User: The target is the copper chaperone PCu(A)C from Saliniradius amylolyticus.

Target sequence: MPVLAQAAVSSSEARIRLLPPGVPNTAAYVTVLNSGEKDITIVGAQSDVAERVELHNHVMDDGMMSMQKQDEIPLPAGSEVRFQPGGYHIMLFDLKAPLSANTPVSIRLLLDNGQSLMFSAKPQKPQSEHHH

Starting minibinder: QELGFTLEQSKEIKEDEVPAQIFIIKNGKDFPFEFRFPNSPDNQAPLSVLQYMQRKIENGESISLEDVLTALRFLNDLIGPIKEEELDELEQ

All structures and effects on binding here are computed estimates, with no experimental test behind them.

Is the candidate with A45L, Y52F and E66L predicted to outperform the starting design, our first baseline?

Advisor: No, it underperforms badly, with no reliable bound pose. In the baseline's first helix, A45 grazes the target and Y52 lies against target P20, G22 and V23. E66, in the second helix, forms a salt bridge with target K125. Leucine cannot keep that charge pairing, but any of these edits could be responsible.

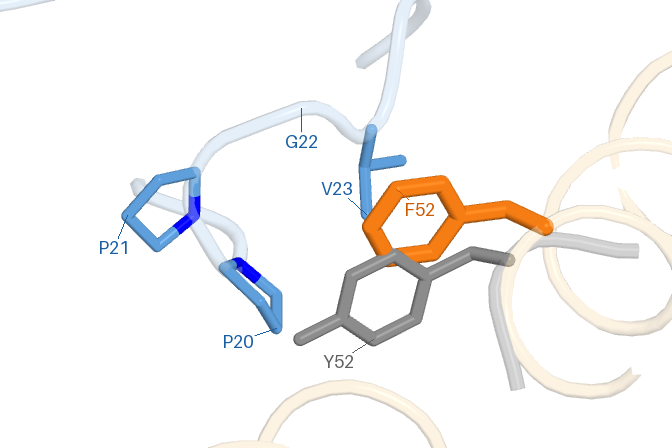
Y52F beside target P20, P21, G22 and V23, with the old side chain gray, the new orange and the target blue. These views use one predicted model apiece and draw its polar contacts as dashes; the discussion ignores those that don't recur across predictions.

User: How do Y52W, T70V and I79L alter predicted recognition of the target?

Advisor: Recognition improves, and this becomes the baseline. W52 keeps the tyrosine's contacts and adds a hydrogen bond to the target's P21 backbone, although binder R55 loses its bond to G22. V70 retains target L19, P20 and P126 and adds K125, plausibly suiting this largely nonpolar patch better than threonine. Position 79, previously marginal, now packs against target M65 and makes a backbone hydrogen bond to H58. No edit can be credited alone.

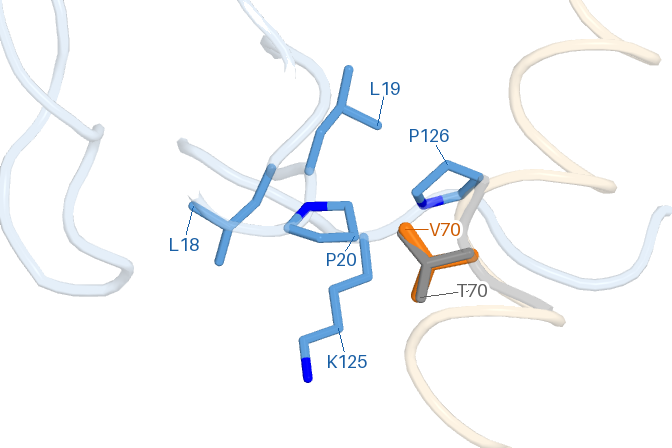
T70V among target L18, L19, P20, K125 and P126.

User: With L78E and E84T, is binding predicted to be tighter than the baseline's?

Advisor: No, it is much weaker. Binder L78, in the second helix, trades packing against target M67 and M91 for hydrogen bonds to Y29, H89 and H58. These may not repay the cost of putting a charge beside methionines. In the third helix, T84 also loses the glutamate's bond to target S128.

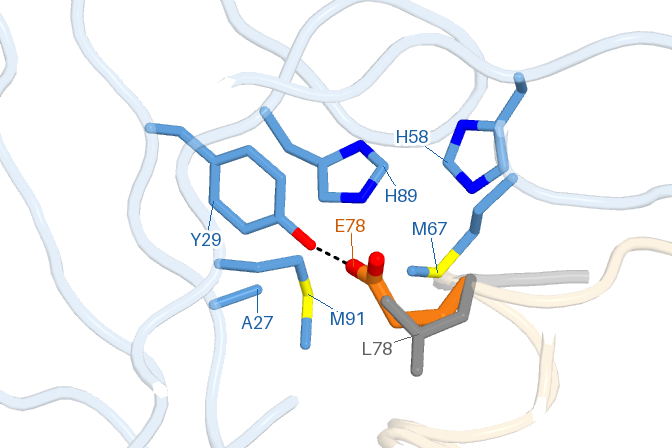
L78E near target Y29, H58, M67, H89 and M91.

User: Hypothetically, would P38S, D67G and L79Q make binding worse or better?

Advisor: Much worse, by prediction. Binder P38, on the third strand, packs against target M64 and S66, whereas serine only brushes M64. G67 scarcely reaches target P20, and Q79 gives up the hold on H58 and M65. Thinner packing is a likely cause, and glycine may also destabilize the helix.

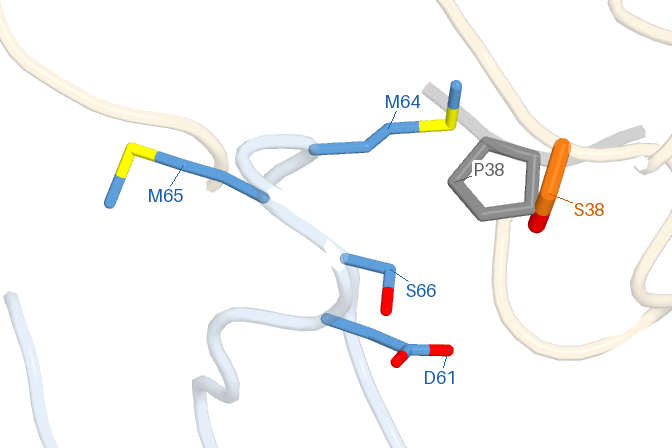
P38S beside target D61, M64, M65 and S66.

User: Do D67T and F74Q reduce predicted affinity?

Advisor: Yes, it seems to fall sharply, and no convincing complex emerges. Binder D67 touches target P20, while F74, in the same helix, nestles against R17, L19, T26 and A27. Glutamine probably replaces that broad aromatic face poorly, though threonine may contribute to the loss.

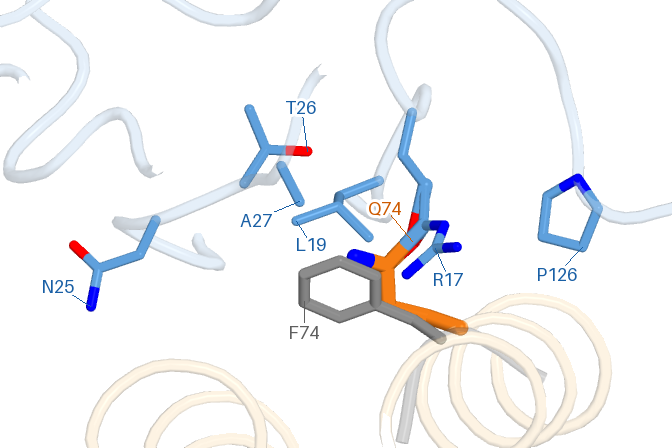
F74Q near target R17, L19, T26 and A27.

User: Would you expect Q44W, A45Y and E84A to loosen the binder's hold?

Advisor: Yes, the modeled hold loosens. Binder Q44 hydrogen-bonds to target R52 and rests on F93, but tryptophan finds no stable contact. Y45 gains packing against target H56 and F93, while A84 drops the bond to S128. Binder D42 also leaves target Q68 and K69, so the losses apparently outweigh the new packing.

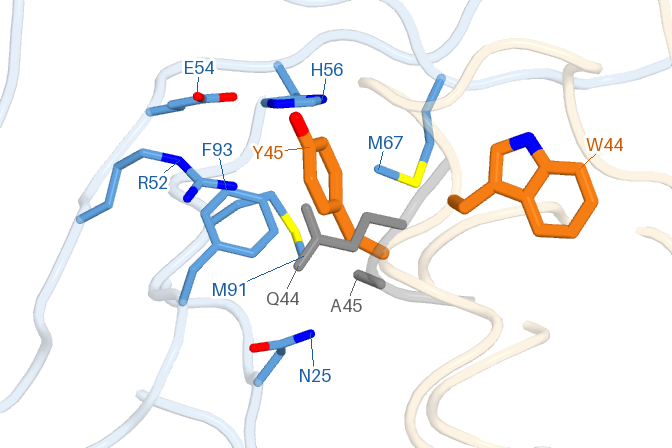
A45Y and Q44W near target R52, H56 and F93.

User: Is the A45L, D67Q and L78M candidate predicted to beat the baseline?

Advisor: No, it falls far short, without a trustworthy pose. The edits enlarge the barely engaged A45, lengthen the side chain against target P20 and put a more flexible one against M67 and M91. Both candidates with A45L lack a clear pose, hinting at crowding, but neither isolates it.

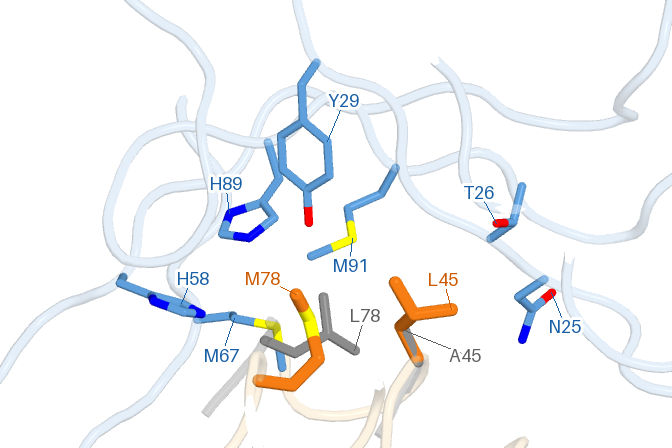
L78M and A45L near target N25, M67 and M91.

User: What do F74Y, L78P and L79V do to predicted recognition?

Advisor: It worsens greatly, leaving the binding arrangement uncertain. Tyrosine adds a hydroxyl to the ring that sits against target L19 and A27, and valine shortens the side chain that meets M65. Proline replaces the leucine against target M67 and M91 and could distort the second helix, so this does not rule out tyrosine alone.

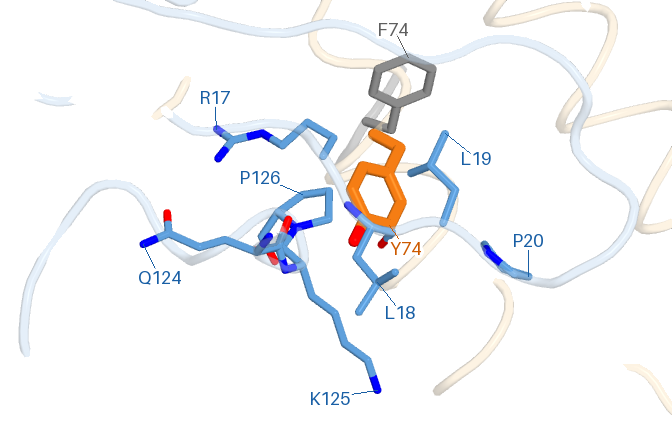
F74Y, overlaid on the earlier design's pose, near target R17, L19, P20 and P126.

User: Do Q44R and R55K give tighter predicted binding?

Advisor: No, it is essentially unchanged, and the baseline stays. Binder R44 keeps the packing against target F93 but loses the hydrogen bond to R52, suggesting that bond is dispensable. Binder R55 only skims target G22, so little is sacrificed when lysine makes no lasting contact.

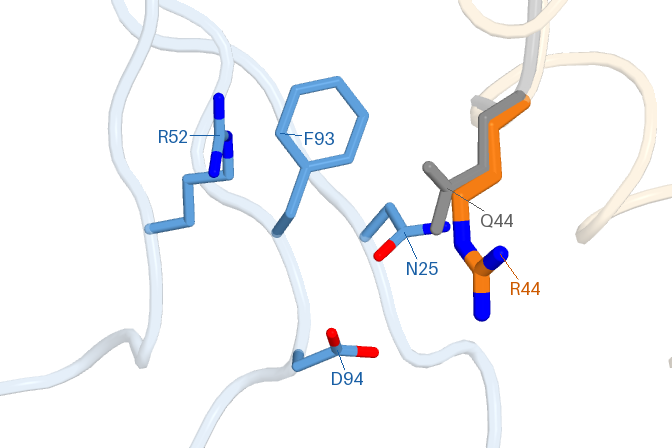
Q44R near target N25, R52, F93 and D94.

User: Would D42V, N43S and D67Y be expected to help or hurt binding?

Advisor: Neither, so they are not kept. In the binder's loop, V42 exchanges target Q68 and K69 for H56 and M67, while S43 loses the asparagine's hydrogen bonds to S66 and M67. Binder Y67 extends its contact from target P20 to P21. The new packing may offset the lost bonds.

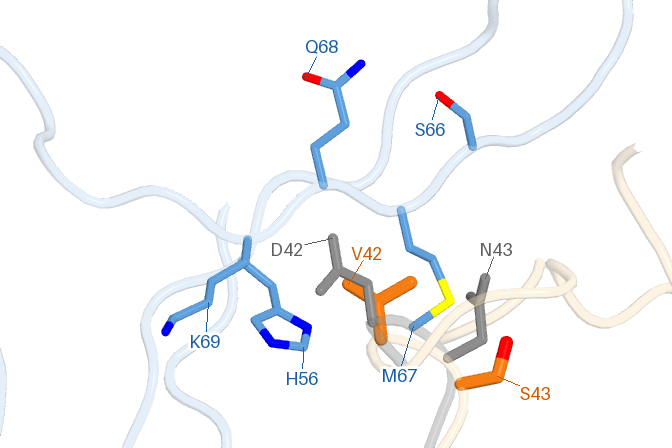
D42V and N43S beside target H56, S66, M67, Q68 and K69.

User: Do W52I and V70A lower computed affinity?

Advisor: Yes, it appears to drop steeply. Binder I52 touches target V23 and P24 but loses P20, G22 and the bond to P21. A70 keeps target P20 and P126 but no longer reaches L19 or K125. Both side chains shrink, probably leaving this proline-rich region poorly covered.

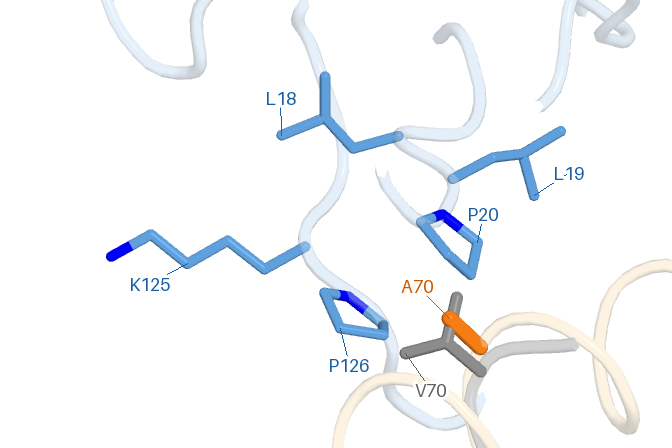
V70A among target L19, P20, K125 and P126.

User: Should Q44T, A45Y and R73N weaken the predicted grip?

Advisor: Yes, greatly. Binder T44 loses target R52 and F93, while Y45 packs against N25 and F93. N73, in the second helix, keeps target P126 and Q127 and adds a bond to the S128 backbone. Binder D42 and N43 also lose contacts, so the first helix and preceding loop may be seated less well.

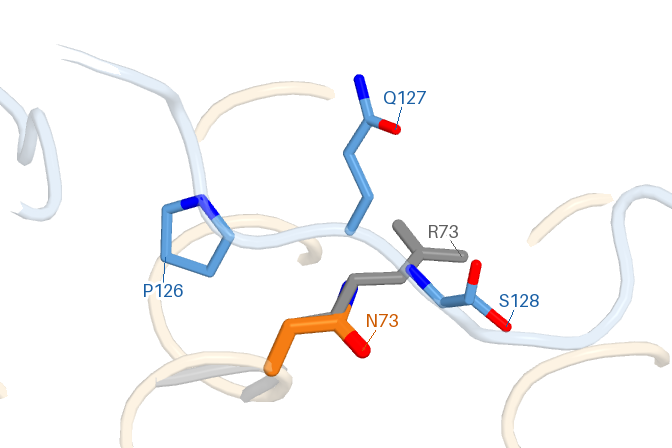
R73N beside target P126, Q127 and S128.

User: Does the candidate with Q44Y, S48L and L78I outperform the baseline in the predictions?

Advisor: No, it does far worse. Binder Y44 retains target R52 and F93, and I78 retains M67 and M91 while adding a backbone bond to H58. L48, in the first helix, packs more widely but forfeits serine's hydrogen bond to target N25, and binder N43 loses its bond to S66. These changes do not readily explain so large a drop.

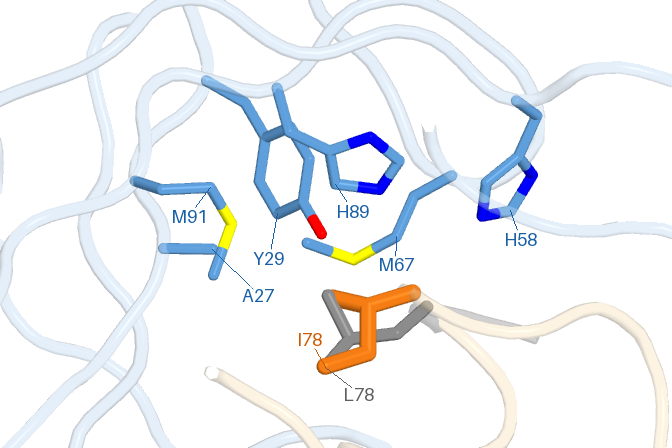
L78I near target Y29, H58, M67, H89 and M91.

User: How is recognition predicted to change with Q44W and D77L?

Advisor: It becomes much worse. W44 again has no stable contact. Binder D77, in the second helix, forms a salt bridge with target R17; leucine touches R17 but cannot pair with its charge. Binder L78 also loses target M91, and L79 its bond to H58. The salt bridge probably matters, though its effect is not isolated.

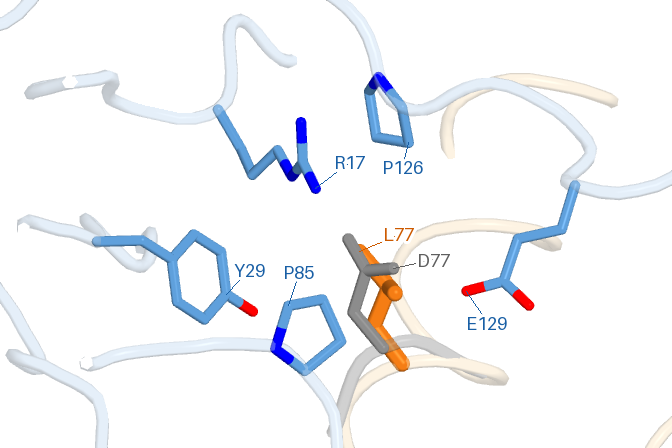
D77L near target R17, Y29, P85 and E129.

User: With K11I and E17A, is the binder predicted to bind more tightly?

Advisor: Yes, and this candidate becomes the baseline. Position 11, on the binder's first strand, has no steady target contact either way, and A17, on the second, touches target M64 just as glutamate does. The contacts do not explain the gain; an effect on the binder's own fold is possible.

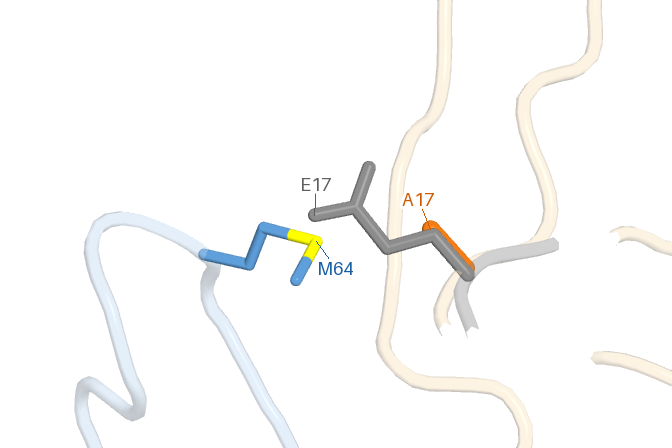
E17A beside target M64.

User: Would A17K and F74T make modeled binding better or worse?

Advisor: Much worse, with no dependable pose. Lysine puts a charge near target M64, and threonine removes the ring against R17, L19, T26 and A27. Every candidate replacing binder F74 fares badly, suggesting it is an anchor, although each carries other edits.

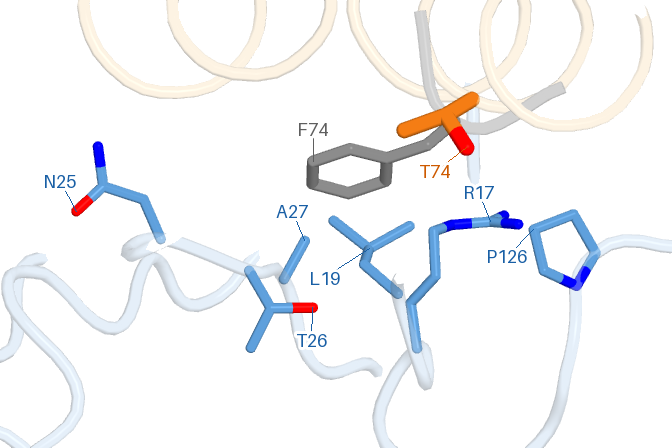
F74T near target R17, L19, T26 and A27.

User: Which design is best overall, and what does this target want?

Advisor: The best carries Y52W, T70V, I79L, K11I and E17A. It has a confidently modeled interface and is predicted to bind far better than the start.

Final sequence: QELGFTLEQSIEIKEDAVPAQIFIIKNGKDFPFEFRFPNSPDNQAPLSVLQWMQRKIENGESISLEDVLVALRFLNDLLGPIKEEELDELEQ

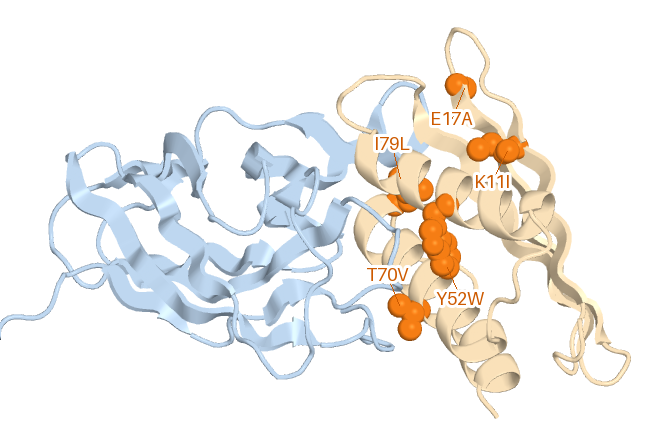
The final complex, with the target pale blue, the binder pale orange and side chains differing from the start as orange spheres.

The predictions favor nonpolar coverage of the target's L19 to V23 stretch, with tryptophan at binder position 52, valine at 70 and phenylalanine at 74. The target's methionines appear to suit leucines at 78 and 79, proline at 38 and alanine at 17. Favored polar contacts pair binder D77 with target R17, E66 with K125, S48 with N25 and E84 with S128.

Binder positions 42, 43, 55 and 67 tolerate some changes, as does 44 with arginine. The predictions discourage shrinking 52 and 70, replacing F74, putting charge or proline at 78, removing the charge at 77 and adding bulk at 45. Since every candidate combines edits, these preferences for individual positions remain inferences.